# Interface edits in a minibinder against a Wzt C-terminal domain-containing protein

The starting design is a 63-residue minibinder, modelled with its strands, adjoining loops and a helix lying against the strands and loops of its target, a Wzt C-terminal domain-containing protein from Flavobacteriaceae. All structures and outcomes here come from computed interfaces, not from measurements.

Target sequence: MTNTLNIKKADNQLILIAYQWSKSYEICNVKYAGDIDLKIDIKEGEYTGPVKVKGTVPSNPQTVNLPKGDYTLVYVGLNWGGPYNFEFEFNKKKYELLNDPNKPLVGAIWSLGNDSISFNVIKETSTVV

Starting binder sequence: GRRYKFKHGDLTLYVVLRKDGEVYLQIKAKTMPKPFEIEITEEQALKLLEGFDVEEVEEEEEQ

Predicted structure:
Amino acid sequence: MTNTLNIKKADNQLILIAYQWSKSYEICNVKYAGDIDLKIDIKEGEYTGPVKVKGTVPSNPQTVNLPKGDYTLVYVGLNWGGPYNFEFEFNKKKYELLNDPNKPLVGAIWSLGNDSISFNVIKETSTVV
Amino acid sequence: GRRYKFKHGDLTLYVVLRKDGEVYLQIKAKTMPKPFEIEITEEQALKLLEGFDVEEVEEEEEQ
Repeated sequence: MTNTLNIKKADNQLILIAYQWSKSYEICNVKYAGDIDLKIDIKEGEYTGPVKVKGTVPSNPQTVNLPKGDYTLVYVGLNWGGPYNFEFEFNKKKYELLNDPNKPLVGAIWSLGNDSISFNVIKETSTVV
Repeated sequence: GRRYKFKHGDLTLYVVLRKDGEVYLQIKAKTMPKPFEIEITEEQALKLLEGFDVEEVEEEEEQ
């Protein structure tokens, strides 16, 4: 089973990290001022490193491999100034913080509080014909 | 160097100012073995320090 991530806004910078027991893995680190459509599949395998965007956004789906196991997804939205906009979908669930001109926020302005996002990485089993 | 602590939800964040002038943001969830670290600019560090109530952290000696 493949976990799916779609980054739609990362202004100024959005970082996603998956952790399992005492190990952590960067999934993506995205800096982009406009709308994007960055697709990342998380698959079972030896860790292949994060997807980093600092300009040109890949048009094709990207892959990040993680070892088999259960994970918590952590996200951090960073605003270095000006308006902020964060939006991603993870396994078809939407997470967003969109700019509110009445709440000018700067710094590390977006992350999970007491809530958590759990997912598992398992090897996809062959389907019987 | 100097290390400034912030909390945001279940994450602990640190701005680290090293003696050689390099600046880092450290991000640590409760059960992470080591903080995840990215290099940032001094200007970005100052914006972080303005944006939160900051506690300068002194290292305590381990027993």

From the binder's strands, L11, I27 and L25 cover target V74, V76 and L78, F36 lies against target I17 and E26, and H8 hydrogen-bonds to target S111. Binder loop residues A29, T31 and M32 gather around target Y19, while Q44, K47 and L48 of the binder's helix meet target W80.

Every edit is in the binder. Each mutant is built from, and compared with, the best design so far, called the working design.

## 1. Mutant D10H, F36Y

For binding to the target, D10H with F36Y is predicted to be neutral, and neither is kept. Beforehand, loop residue D10 grazes target L112, G113 and N114, and F36, in strand 4, meets target I17 and E26. The mutant cannot be placed reliably, so its contacts offer no explanation.

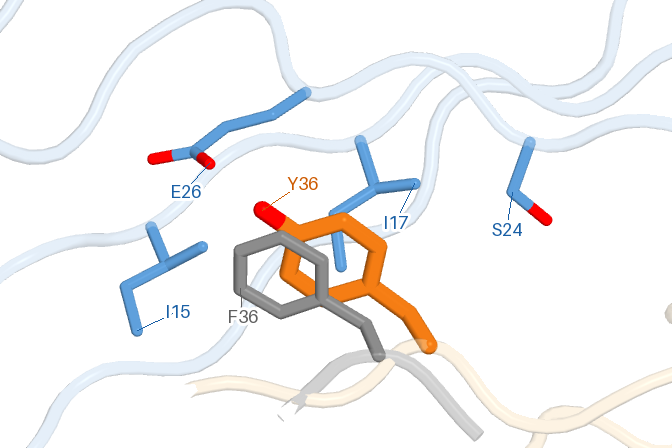
F36Y near target I17, S24 and E26, with the old side chain gray, the new one orange and target residues blue. Each close-up shows one of several predicted models, with close polar atoms joined by dashes; the discussion ignores those that don't recur across predictions.

## 2. Mutant M32I, K47H, F52Y

The M32I, K47H and F52Y edits spare predicted affinity and are not retained. Binder I32 still meets target Y19. H47 stays against target W80 but lacks lysine's hydrogen bond to its backbone, and Y52 trades target A108 for I109. Binder I38 also reaches target I15, so gains and losses may cancel.

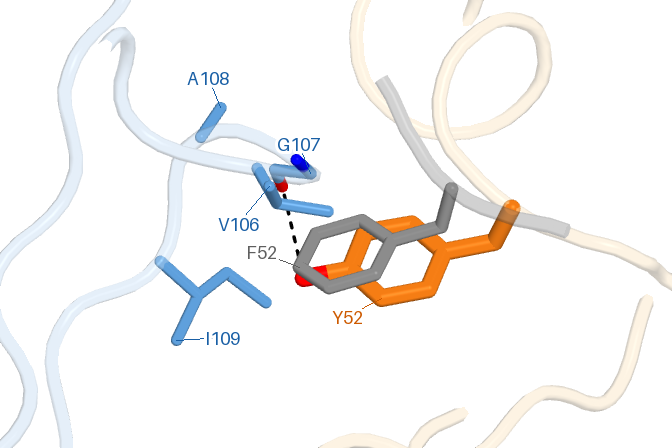
F52Y beside target G107, A108 and I109.

## 3. Mutant P33V, Q44Y

Computed affinity after P33V and Q44Y is essentially unchanged, and the working design stands. V33 keeps the loop's contact with target S22. On the helix, Y44 retains target W80, adds L78 and hydrogen-bonds to the A108 backbone. Binder L25, L48 and F52 lose contacts with those same residues, suggesting that tyrosine merely displaces its neighbours.

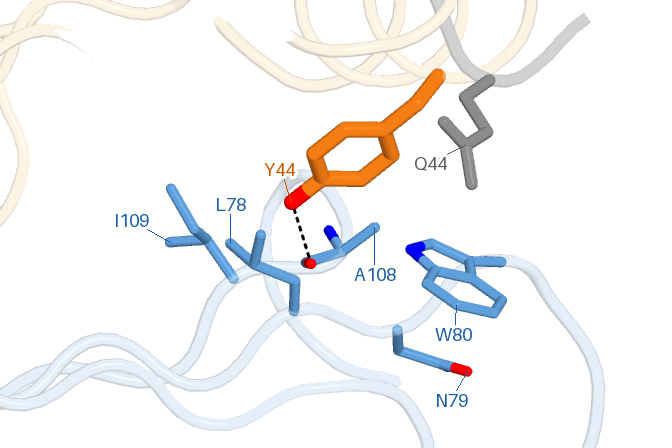
Q44Y among target L78, W80 and A108.

## 4. Mutant H8D, D10Y

For modelled binding, H8D with D10Y is neutral, and the pair is set aside. In strand 1, D8 gives up histidine's packing against target I109, W110 and S111, though its backbone hydrogen-bonds to S111. New contacts of binder Y10 with target L112 and binder I38 with target I15 may compensate.

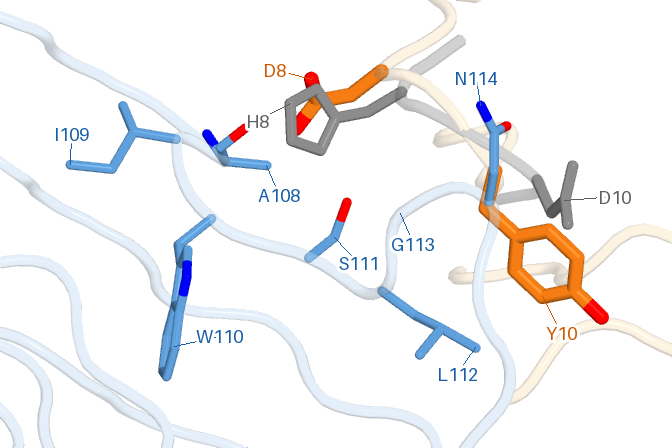
H8D and D10Y along target A108 to N114.

## 5. Mutant L48F

The L48F edit leaves expected affinity about where it was and is not kept. The ring preserves this helix position's contacts with target W80, G107 and A108 and extends to L78. The site apparently accepts a larger hydrophobic group without rewarding it.

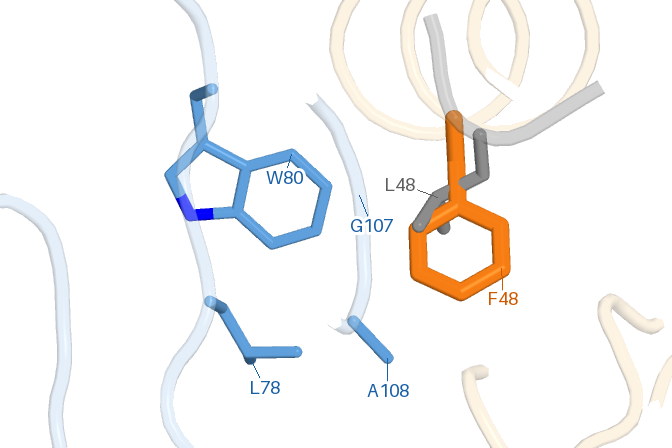
L48F with target L78, W80, G107 and A108.

## 6. Mutant D10P, I40F, L48E

Predicted affinity after D10P, I40F and L48E is reduced, and the mutant is discarded. Binder D10 and I40 are peripheral loop residues, whereas L48 rests against target W80, G107 and A108. A charge on that nonpolar patch could be costly, but the mutant's placement is uncertain and no edit is isolated.

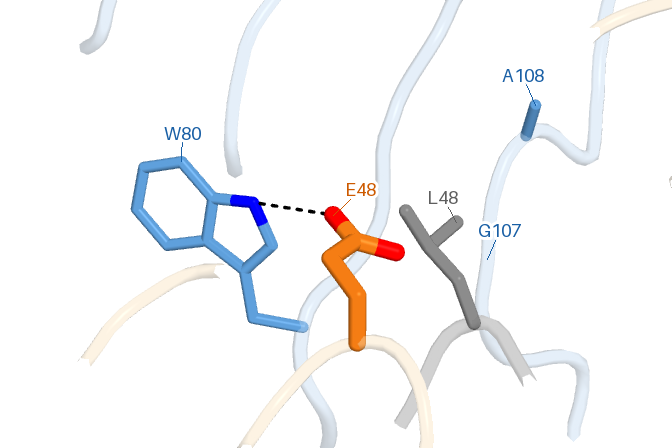
L48E near target W80, G107 and A108.

## 7. Mutant F36H

For binding to the target, F36H is predicted to be beneficial, and it enters the working design. Histidine preserves phenylalanine's packing against target I17 and E26 and adds hydrogen bonds to target S24 and E26. A ring with polar nitrogens probably suits this partly hydrophobic, partly polar strand surface. Binder D10 and I38 also gain contact with target N114 and I15, respectively.

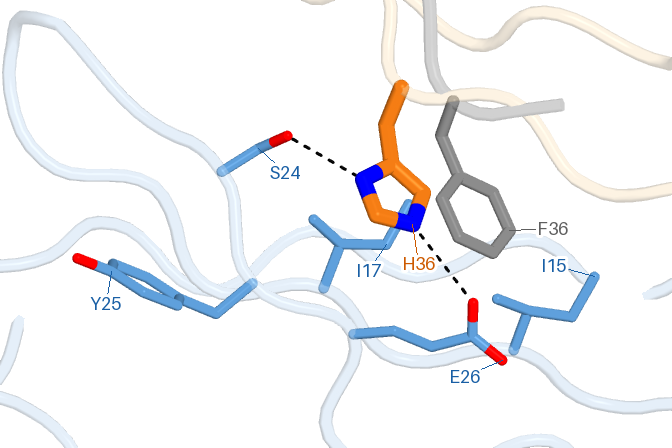
F36H with target I17, S24 and E26.

## 8. Mutant L11E, A29S, L48M

The L11E, A29S and L48M edits severely compromise computed affinity and are dropped. In the working design, L11 of strand 2 meets target V74 and S111, A29 meets target G113, and L48 lies by target W80. Burying glutamate against valine is a plausible penalty, but the edits come together and yield no dependable model of the complex.

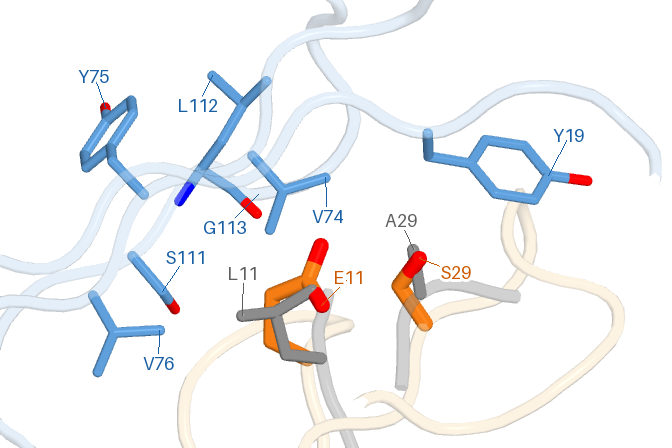
L11E and A29S near target Y19, V74, S111 and G113.

## 9. Mutant P33A, I38V

Expected affinity after P33A and I38V is improved, and both are carried forward. Binder P33 lies against target W21 and S22, whereas A33 touches W21 and forms a backbone-to-backbone hydrogen bond with it. Removing proline frees an amide hydrogen and relaxes the loop, which may permit this pairing. V38, in strand 4, keeps the contact with target I15, and its contribution cannot be separated.

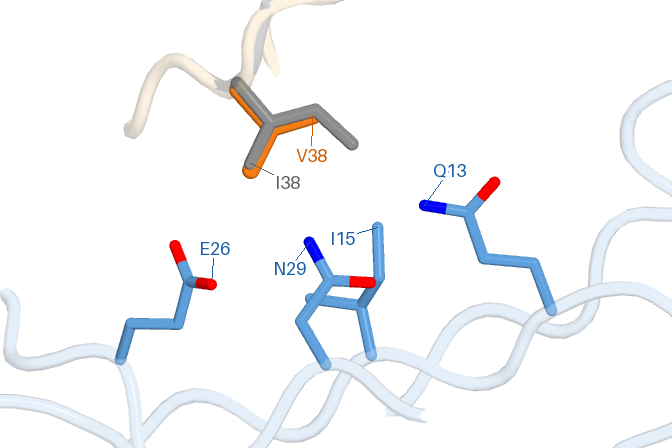
I38V near target Q13, I15, E26 and N29.

## 10. Mutant G9P

For predicted binding, G9P is strongly detrimental, so glycine stays. Binder G9 only brushes target S111, and proline makes no lasting contact. However, neighbouring H8 loses its packing against target I109 and W110 and its hydrogen bond to the I109 backbone. Glycine probably allows a loop shape that proline cannot adopt.

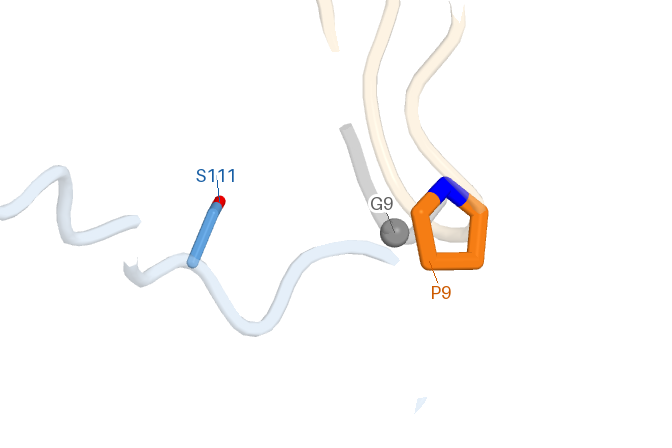
G9P beside target S111.

## 11. Mutant A33P, H36F

The A33P and H36F reversions sharply compromise modelled affinity and are rejected. Packing largely survives, but the hydrogen bonds to target W21, S24 and E26 disappear, as do those from binder D10 and K30 to target G113 and N114. Together with mutants 7 and 9, this suggests that packing alone is a poor substitute for polar pairing here.

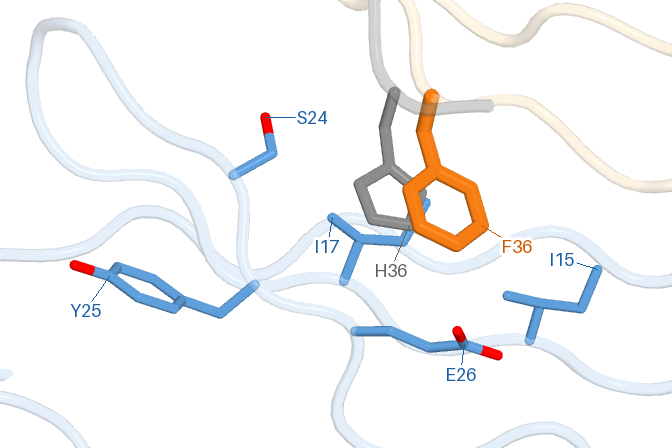
H36F with target I17, S24 and E26.

## 12. Mutant K5R

Predicted affinity after K5R is about the same, and lysine remains. Neither side chain at this strand 1 position engages the target consistently, and the positive charge is conserved.

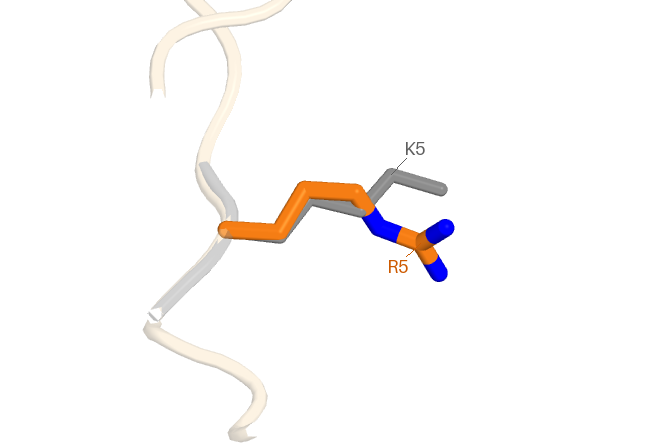
K5R, with no target residue close enough to be drawn.

## 13. Mutant I27V, T31E

For computed binding, I27V with T31E is detrimental, and neither is adopted. V27, in strand 3, still meets target I17 and V76, though it may fill the space less well. E31 hydrogen-bonds to target Y19 through its backbone but lacks threonine's packing. Despite gains elsewhere, binder A29 leaves target Y19 and hydrogen bonds to target G113 and N114 vanish. Either edit could be responsible.

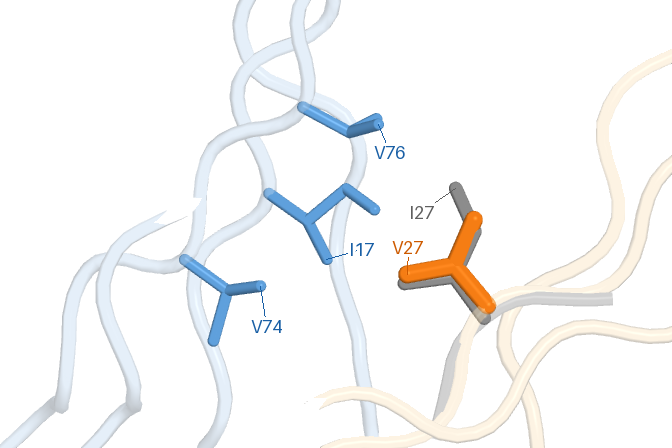
I27V with target I17, V74 and V76.

## 14. Mutant L11V, I27L, M32I

The L11V, I27L and M32I edits greatly weaken predicted affinity and are discarded. Beforehand, binder L11 meets target V74 and S111, I27 meets target I17 and V76, and M32 meets target Y19. All replacements are hydrophobic, and I32 is tolerated in mutant 2, so shape at positions 11 and 27 may matter. The mutant's binding arrangement is too uncertain to confirm this.

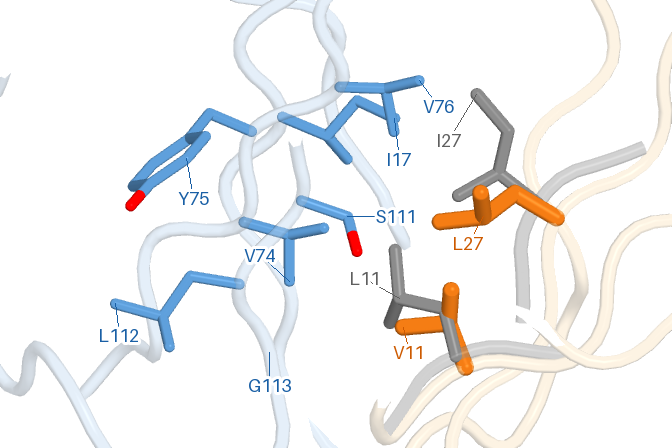
L11V and I27L near target I17, V74, V76 and S111, with the mutant laid onto the earlier design's pose.

## 15. Mutant E42Y, F52H

Modelled affinity after E42Y and F52H is improved, and both join the working design. By this stage, loop residue F52 has no persistent target contact, whereas H52 rests against target A108 and hydrogen-bonds to its backbone. That bond is a plausible source of the gain. Helix position 42 engages the target in neither form, but an indirect contribution remains possible.

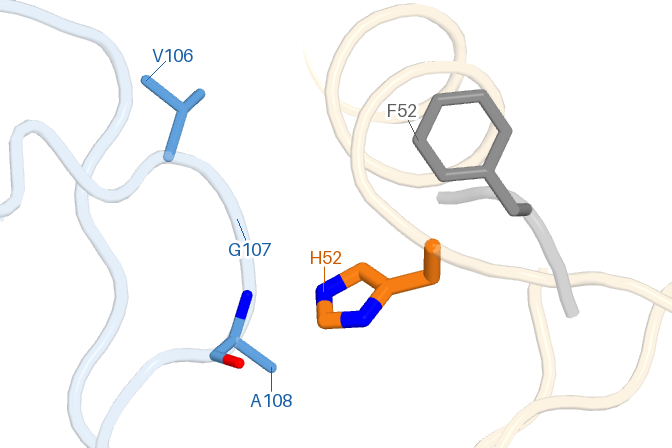
F52H near target V106, G107 and A108, with the old binder laid onto the new pose.

## 16. Mutant D10E, G51A, E62N

For binding to the target, D10E, G51A and E62N are predicted to be jointly beneficial, and all are kept. E10 stays against target N114 but loses aspartate's hydrogen bonds to G113 and N114. Binder A51 only skims target V106 and G107, and position 62 remains outside the interface. The contacts do not explain the gain, although alanine may stabilize the helix.

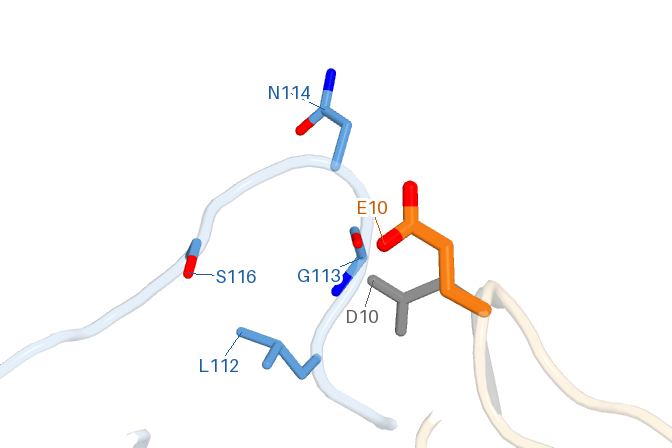
D10E beside target L112, G113 and N114.

## 17. Mutant E10L, Q44F

The E10L and Q44F edits compromise expected affinity and are not retained. L10 keeps the contact with target N114, and F44 reaches target L78 as well as W80. Meanwhile, binder K47 loses its hydrogen bond to the target W80 backbone, and binder L48 loses contact with that residue. As in mutant 3, a ring at position 44 seems to compete with its neighbours.

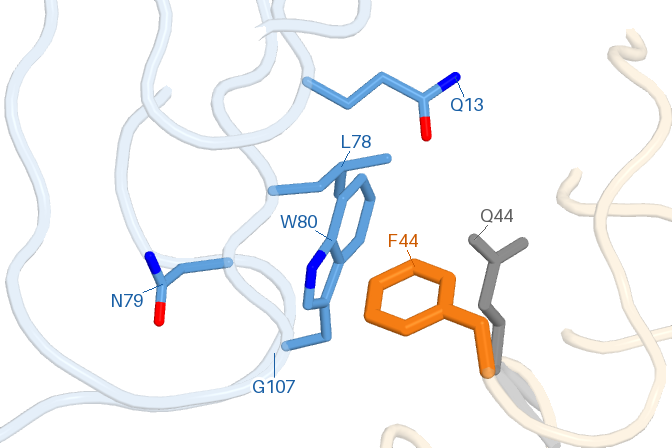
Q44F near target L78, W80 and G107.

## 18. Mutant A29P, T31D

Computed affinity after A29P and T31D is effectively unchanged, and the working design stands. In the binder's loop, P29 adds target V74 to its contact with Y19, while D31 loses threonine's hydrogen bond to Y19. New bonds from the backbones of binder I27 and H36 to that tyrosine may offset the loss.

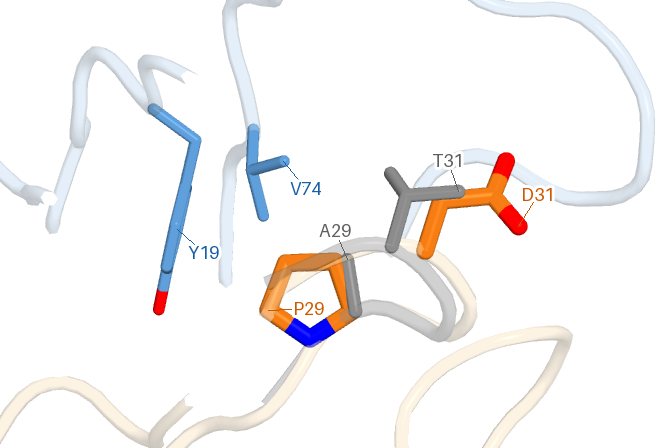
A29P and T31D with target Y19 and V74.

## The final design and what the target favors

The best design overall is mutant 16, carrying D10E, P33A, F36H, I38V, E42Y, G51A, F52H and E62N. Its predicted binding is far better than that of the starting design, and its interface is modelled with confidence.

Final binder sequence: GRRYKFKHGELTLYVVLRKDGEVYLQIKAKTMAKPHEVEITYEQALKLLEAHDVEEVEEEENQ

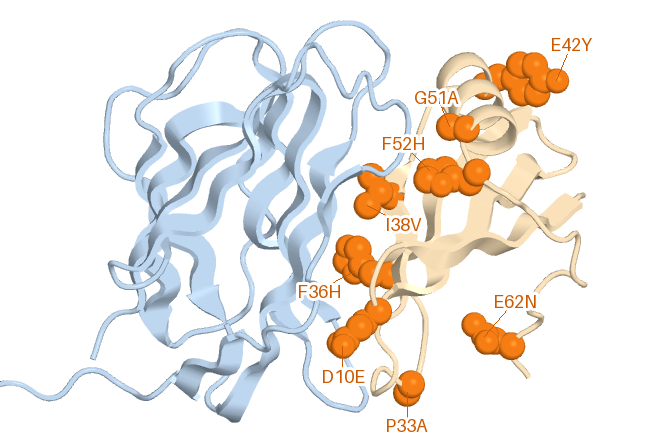
The final complex, with the target pale blue, the binder pale orange and side chains that differ from the start as orange spheres.

The predictions favor a hydrophobic centre, with binder L11, L25, I27 and V38 covering target V74, L78, V76, I17 and I15. Around target W80, they favor Q44, a hydrogen-bonding K47 and a nonpolar residue at binder position 48, where leucine and phenylalanine both serve.

Around that centre, they favor hydrogen bonds. The clearest case is binder H36, whose ring covers target I17 while bonding to S24 and E26. Binder A33 and H52 bond to the backbone at target W21 and A108, though each arrives with another edit. Binder H8 and T31 engage target S111 and Y19, but appear replaceable when other contacts compensate.

The predictions disfavor proline at binder position 9 and phenylalanine in place of H36. Less certainly, because the evidence comes from combined edits, they argue against proline at 33, negative charge at 11 or 48, reshaped side chains at 11 and 27, and an aromatic ring at 44 that gains contacts at its neighbours' expense.